The target is a DUF6504 domain-containing protein from Actinomycetota bacterium, possibly a single domain of it: MRSQSNLTVITNNAGVPTEFKLGTKNFQVIKILEFWRARTNWWRTGITTERKIWRVAAKSAQQEIVIEICYDSELAQWQLIRKLAQ

The starting binder is a nanobody, numbered sequentially along its chain: QVQLQESGGGLVQAGGSLRLSCAASGRTYSIDVTGWFRQAPGKEREFVAAITSRSRKTNYADSVKGRFTISRDNAKNTVYLQMNSLKPEDTAVYYCAAFTIDPFFREKEYWGQGTQVTVSS

Predicted starting complex, target first:
Amino acid sequence: MRSQSNLTVITNNAGVPTEFKLGTKNFQVIKILEFWRARTNWWRTGITTERKIWRVAAKSAQQEIVIEICYDSELAQWQLIRKLAQ
Amino acid sequence: QVQLQESGGGLVQAGGSLRLSCAASGRTYSIDVTGWFRQAPGKEREFVAAITSRSRKTNYADSVKGRFTISRDNAKNTVYLQMNSLKPEDTAVYYCAAFTIDPFFREKEYWGQGTQVTVSS
Repeated sequence: MRSQSNLTVITNNAGVPTEFKLGTKNFQVIKILEFWRARTNWWRTGITTERKIWRVAAKSAQQEIVIEICYDSELAQWQLIRKLAQ
Repeated sequence: QVQLQESGGGLVQAGGSLRLSCAASGRTYSIDVTGWFRQAPGKEREFVAAITSRSRKTNYADSVKGRFTISRDNAKNTVYLQMNSLKPEDTAVYYCAAFTIDPFFREKEYWGQGTQVTVSS
């Protein structure tokens, strides 16, 4: 996987995702299903790191999806983690 | 993949200073933590210092606290180890390591080839 899978995301003033573009389709976030911080323990270094992940339900004109997206504040980039809905 | 190239090693007298550099290339966006490790002859490799890519959180081995400083230049994808007040027991091959995580949370380690630091009394 590459970070060049950048995702265009629009957020509200609190930084919560409200819209995103996936391929050519525009999606509107209809519900925040889950938010969490993914923690990684790098035991060789004694450092624990965190990423912020949002699981959202969203719709376009033709479909509804559930998707996990991640914001990396140092890169100022949103990234697709996975699609969850069938 | 990530490739790491250390530089800045050499011979220095006790009490002196050196600055090591670790230049990263390849999929550098995946680097979560960068660390320095060292190995003296006949000893196990030991942790020296580490820094996060995102929050610049750091950790140091007790033996180097107050003498060594790790830092990062995000524009150059380079991590530095400033080593001051060097002692003969700091003599070792110093290795840079990158600890990466991809969007599916797969963890990997990448290591440089090492750079020799020799501190003479």

All structures and changes in binding described here are computed, not measured.

R54D/F99Y leaves the nanobody a weaker predicted binder than the starting design. R54 in CDR2 forms a salt bridge with target D72, though it also lies near the like-charged target R51, and F99 in CDR3 rests against target W42, R44 and T45. Aspartate could repel D72, and tyrosine adds a hydroxyl that may be hard to accommodate. The mutant cannot be placed reliably on the target, so both explanations are conjecture.

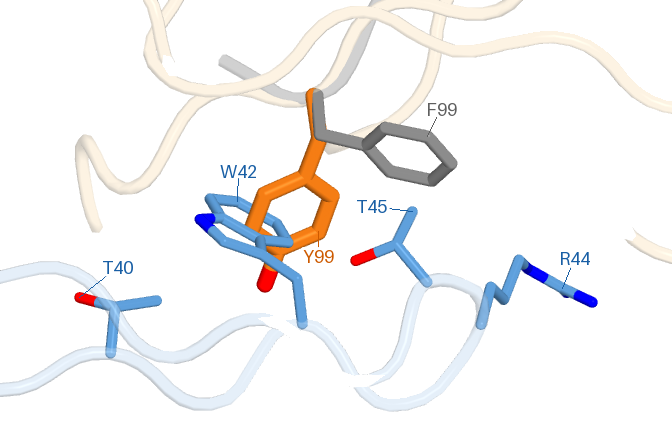
F99Y, laid onto the earlier pose, with the old side chain in gray, the new one in orange and target T40, W42, R44 and T45 in blue. Here and below, any dashes link polar atoms that lie close in one sampled model; the discussion ignores those that don't recur across predictions.

Predicted affinity after D32H/I101L/D102T stands far above that of the starting design. In CDR1, D32 hydrogen bonds to target W42 and T49, whereas H32 lies against W42, D72 and L75 and hydrogen bonds to D72. In CDR3, position 101 moves from target T40 to W42 and R51, and T102 just grazes R51. Binder R54 leaves the vicinity of target R51 and reaches A76. Replacing an acid with a ring that can pair with D72 plausibly helps, but the substitutions share the credit. This mutant becomes the current lead.

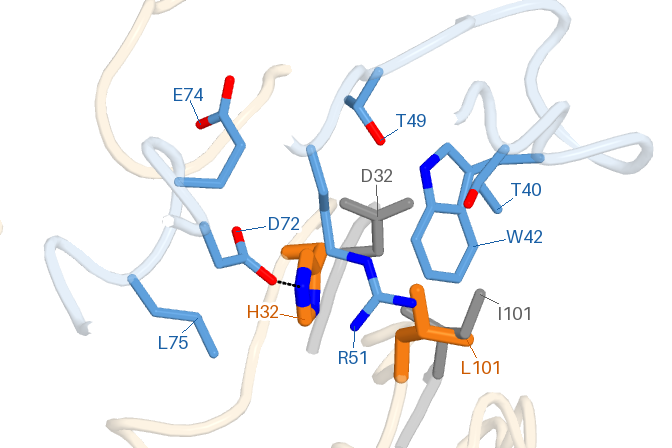
D32H and I101L with target T40, W42, T49, R51, D72 and L75.

What F105Y does, basically, is leave predicted binding as it was. F105 in CDR3 contacts target R51 and I53, and the tyrosine keeps only R51. Its hydroxyl finds no hydrogen bond partner on the target, and the contact with I53 appears to matter little. The current lead is unchanged.

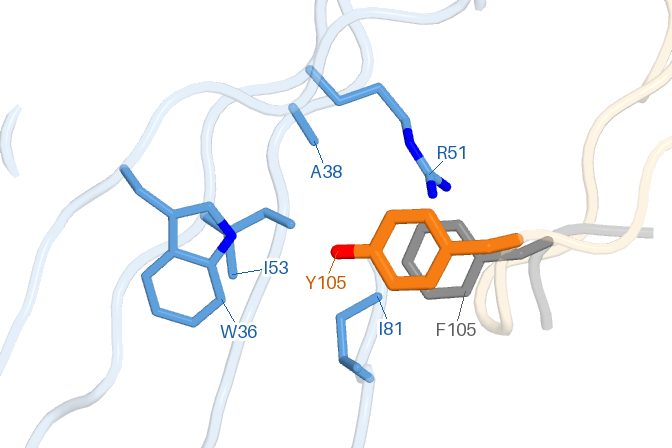
F105Y with target R51, I53 and I81.

L101P makes for a weaker binder in the model. Proline contacts target W42 and R51, as leucine does, so the differences lie elsewhere. Binder H32 gains a hydrogen bond to target T49, while binder T52 loses target E74 and framework W111 loses target R44. Proline restricts the backbone and may shift how CDR3 seats the whole nanobody. Leucine stays.

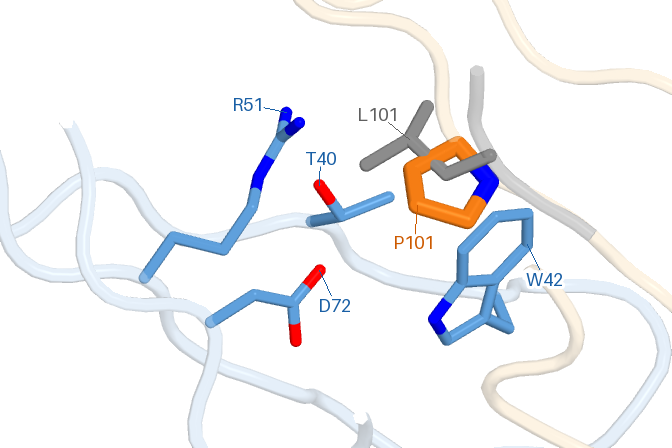
L101P with target T40, W42, R51 and D72.

After F105G, computed affinity stands above that of the current lead. Removing the ring gives up packing against target R51 and I53, but the backbone of nearby binder P103 now hydrogen bonds to R51. Glycine probably gives the loop the room or flexibility to make that bond, which tyrosine, as bulky as phenylalanine, does not. G105 is carried forward.

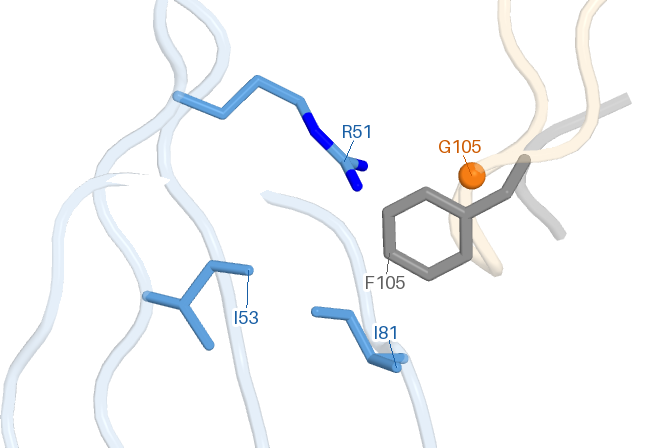
F105G with target R51, I53 and I81.

S30R/I51L is predicted to reduce binding sharply. Both original residues are marginal to the interface: S30 in CDR1 brushes target L75, and I51 in CDR2 brushes target I47. No dependable pose emerges for the mutant, and such light contacts do not explain the loss. A long, charged side chain or altered packing beneath CDR2 could be responsible. Neither substitution is kept.

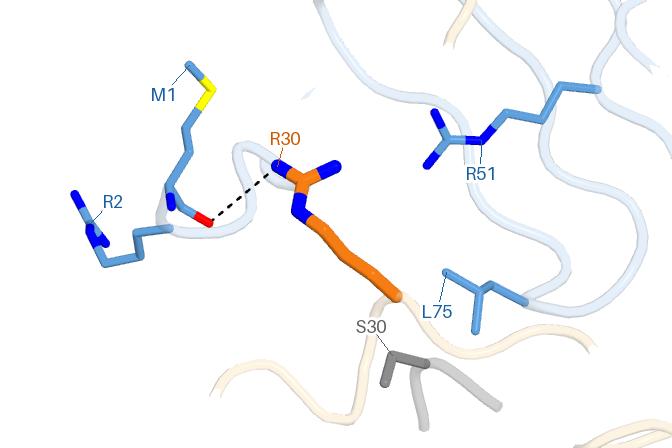
S30R with target M1, R2, R51 and L75.

Y29N/P103L/G105W leaves the design a weaker predicted binder. In CDR1, N29 gives up the tyrosine's contact with target Q4. In CDR3, W105 spreads across target R51, I53, C70 and I81, but L103 has neither the proline's backbone hydrogen bond to R51 nor its packing on target Q79. Binder F104 also loses target I81. The large new ring evidently does not make up for the accompanying losses, and the current lead stays.

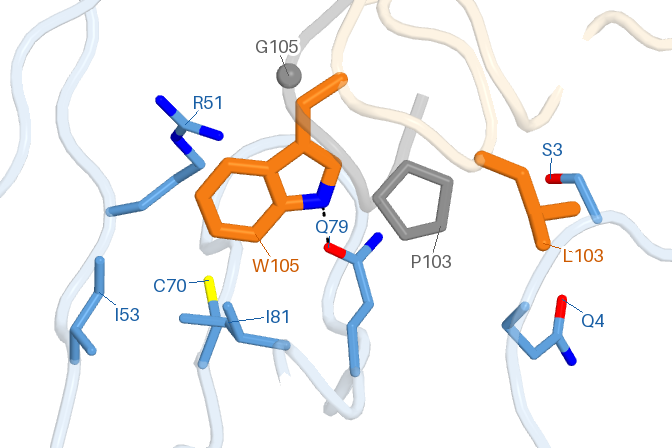
P103L and G105W with target Q4, R51, I53, C70, Q79 and I81, the old binder laid onto the new pose.

Modelled affinity after S53Y/T100D/L101S falls far below that of the current lead. In CDR2, Y53 loses the backbone hydrogen bond that serine makes to target E74. In CDR3, D100 is as peripheral to target W42 as threonine. L101 by now spans target T40, W42 and R51, whereas serine keeps W42, drops T40 and hydrogen bonds to R51. Lost nonpolar bulk and a loosened CDR2 are both plausible causes, and the mutant is set aside.

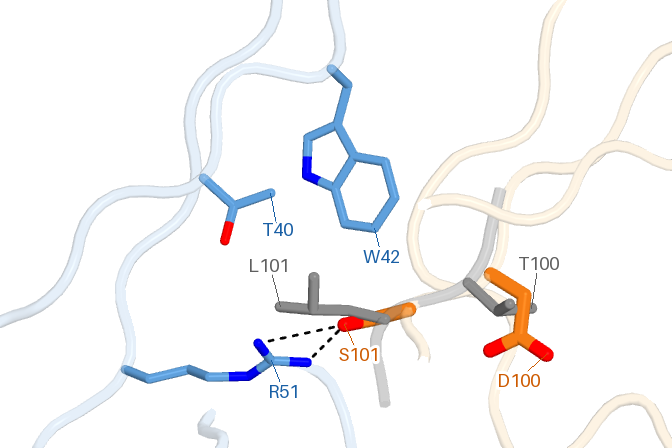
L101S and T100D with target T40, W42 and R51.

What F104L/E107Q does is boost predicted binding. Both positions are in CDR3. L104 retains the phenylalanine's contact with target I81 and lets go of R82. Q107 lies against target T40 and W42, as glutamate does, and adds a hydrogen bond to the backbone of target N41. An amide can donate a hydrogen bond where a carboxylate cannot, which is an appealing explanation, although the leucine may contribute too. The pair joins the current lead.

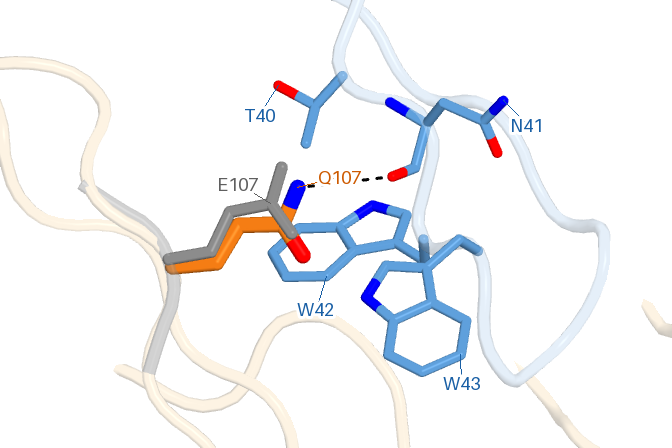
E107Q with target T40, N41, W42 and W43.

V33Y leaves the nanobody a much weaker binder by prediction. V33 in CDR1 fits against target W42, T45 and I47. Tyrosine loses I47, and the disruption spreads: binder N59 also loses I47, binder F99 loses T45, and binder Q107 no longer bonds to target N41. The ring is probably too large for this spot and pushes the surfaces apart. Valine is retained.

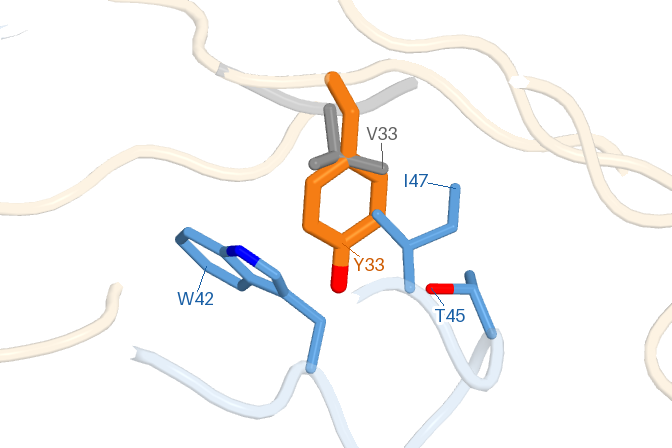
V33Y with target W42, T45 and I47.

Expected affinity after A50L/R54L/T100M stands well below that of the current lead. In CDR2, L50 reaches target I47 as well as T45. L54 keeps its contacts with target E74 but lacks the arginine's hydrogen bond to the S73 backbone and its packing on L75 and A76. M100 stays peripheral. Binder V33 loses target T45, and binder F37 and F99 lose target R44, which suggests that crowding at position 50 adds to the cost of removing the arginine. None of these is adopted.

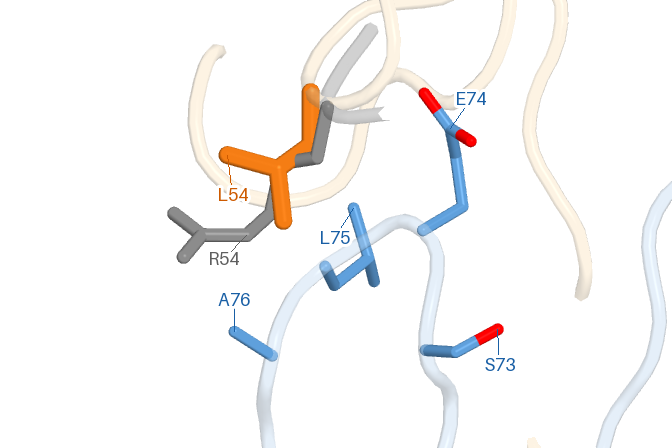
R54L with target S73, E74, L75 and A76.

A50S/F99L cuts computed binding heavily. S50 still contacts target T45 and adds a hydrogen bond to its backbone. L99, however, reaches only target W42, where phenylalanine also covers R44 and T45. Binder N59 loses its packing on target I47, and binder W111 loses R44. The missing aromatic surface is the likelier cause, though the serine is not tested alone. The current lead keeps A50 and F99.

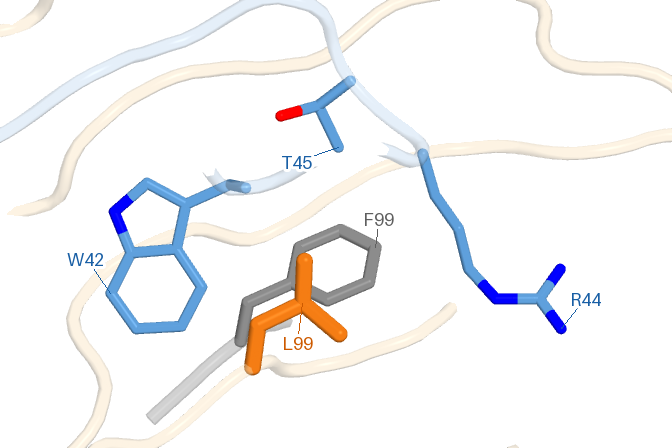
F99L with target W42, R44 and T45.

L101V/T102W yields a far weaker predicted binder. Valine, shorter than leucine, contacts target W42 but no longer reaches T40 or R51. W102 hydrogen bonds to R51 through its backbone, with no steady packing from its large ring, and binder V33 loses target T45. The result is consistent with position 101 needing leucine's reach, although the tryptophan may also strain the loop. Both are discarded.

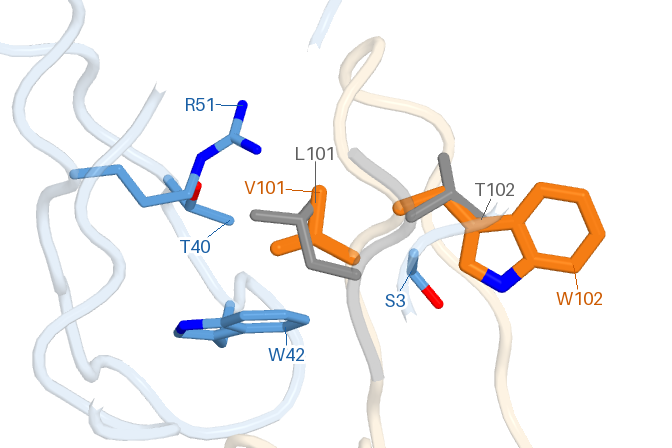
L101V and T102W with target S3, T40, W42 and R51.

Predicted affinity after S55R/P103Y lies far below that of the current lead. In CDR2, R55 keeps the backbone hydrogen bond to target E74 but replaces the serine's side-chain bond with packing, and no salt bridge forms despite the opposite charges. Y103 loses the proline's backbone bond to target R51 and its contact with Q79, while binder L101 and L104 lose target T40 and I81, respectively. As with the leucine mutant, this hints that proline holds CDR3 in shape. The current lead stands.

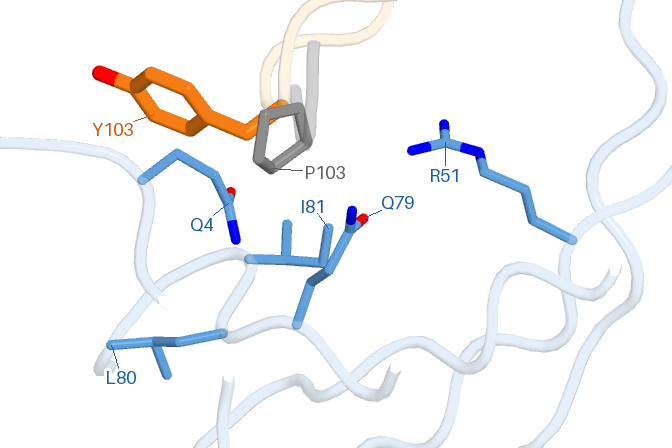
P103Y with target R51, Q79 and I81.

What L101Y/Q107E/E109D does in the model is greatly reduce binding. Y101 keeps all of leucine's partners and adds a hydrogen bond to target R51. Returning to glutamate at 107 forfeits the bond to target N41 and the contact with T40. At the end of CDR3, the shorter D109 preserves the salt bridge with target R44 but not the packing, and binder W111 loses R44 too. These losses may outweigh the new bond, so tyrosine itself cannot be judged. The mutant is not carried forward.

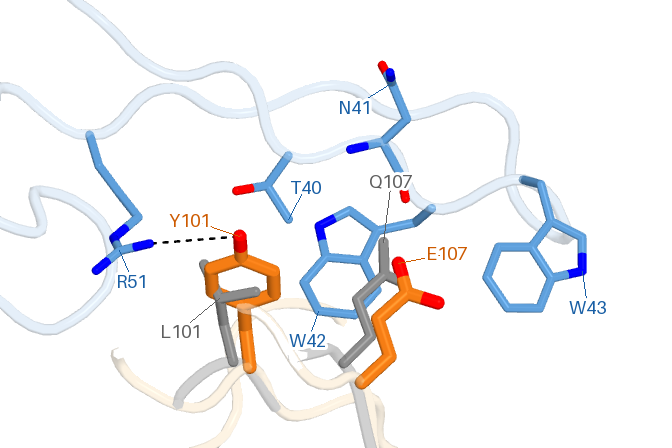
L101Y and Q107E with target T40, N41, W42 and R51.

L101K/G105Q leaves the design a much poorer predicted binder, with no trustworthy pose from which to read contacts. Lysine would put a positive charge where leucine lies against target W42 and the positively charged R51. Glutamine would restore bulk at a position where glycine is favored over phenylalanine. Either could be at fault, and neither is kept.

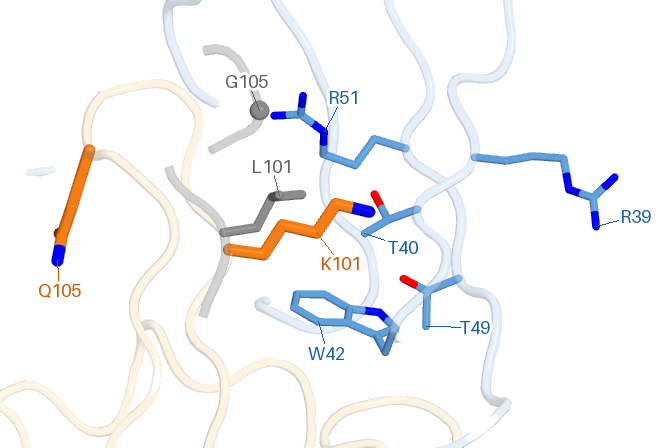
L101K and G105Q, laid onto the earlier pose, with target T40, W42, T49 and R51.

Computed affinity after T52K/T58D stands below that of the current lead. In CDR2, K52 keeps the threonine's contacts with target I47 and E74, reaches T49 and hydrogen bonds to the backbone of T48. Binder K57 loses its own bond to that backbone, so one lysine appears merely to replace the other. D58 loses the threonine's faint contact with I47. These changes do not clearly account for the decline, and both threonines remain.

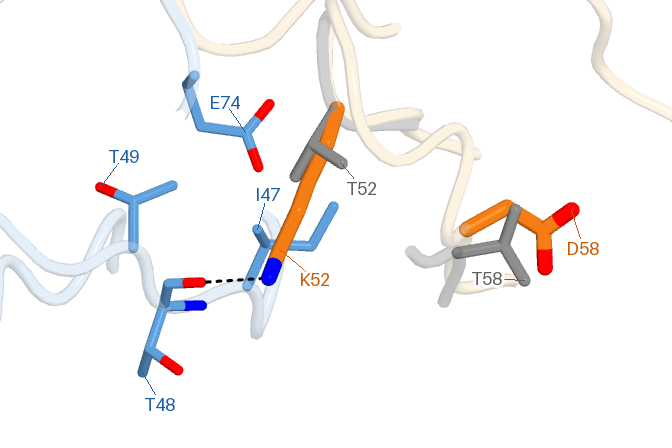
T52K and T58D with target I47, T48, T49 and E74.

Y29F/I51V/T52N strongly reduces predicted binding. In the current lead, binder Y29 only skims target L75 and Q77, and binder I51 skims target I47, while binder T52 sits against I47 and E74. Asparagine lacks the threonine's methyl group, which may matter beside I47, and valine could loosen the packing beneath CDR2. The model settles on no convincing pose, so the cause remains open and the mutant is dropped.

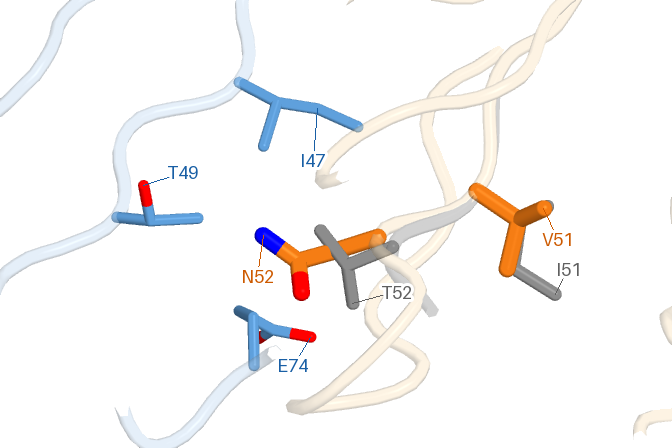
T52N and I51V, laid onto the earlier pose, with target I47, T49 and E74.

The best design overall carries D32H/I101L/D102T/F104L/F105G/E107Q. It has a confidently modelled interface and is predicted to bind far better than the starting nanobody. Its sequence is: QVQLQESGGGLVQAGGSLRLSCAASGRTYSIHVTGWFRQAPGKEREFVAAITSRSRKTNYADSVKGRFTISRDNAKNTVYLQMNSLKPEDTAVYYCAAFTLTPLGRQKEYWGQGTQVTVSS

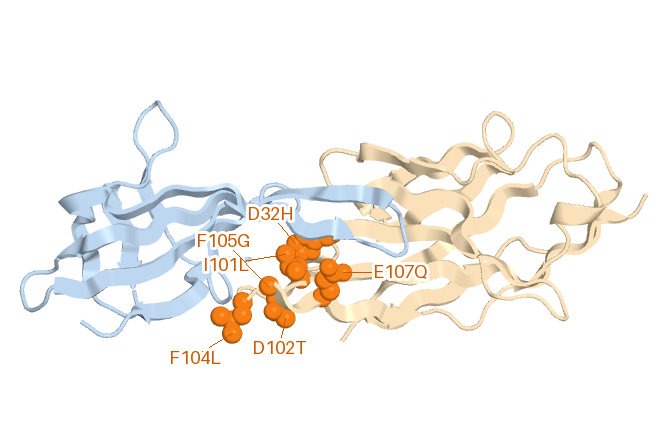
The whole final complex, with the target in pale blue, the binder in pale orange and the side chains that differ from the start as orange spheres.

On this target, the predictions favor close, well-sized packing over the stretch from T40 to I47. Target W42 is central, surrounded by binder H32, V33, F99, L101 and Q107. The preferred side chains are a small nonpolar one at 33, phenylalanine at 99, leucine at 101 and an amide at 107 that can bond to the N41 backbone. Target R44 takes a salt bridge from binder E109 and packing from F37, F99 and W111, while target T45 lies against binder A50, F47 and N59.

The target's D72 to A76 segment suits polar partners: histidine at binder position 32 for D72, and the CDR2 run of T52, S53, R54 and S55 around E74. Near target R51, Q79 and I81, the models favor proline at 103, leucine at 104 and glycine at 105, with the loop's backbone bonding to R51.

The clearest things to avoid are a large ring at 33, proline at 101 and a return to phenylalanine or tyrosine at 105. Shrinking 99 or 101, placing a positive charge at 101, and replacing R54 or P103 also look unfavorable, though that evidence comes from combined substitutions. An added hydrogen bond or a larger side chain is not predicted to pay when existing contacts are lost along with it.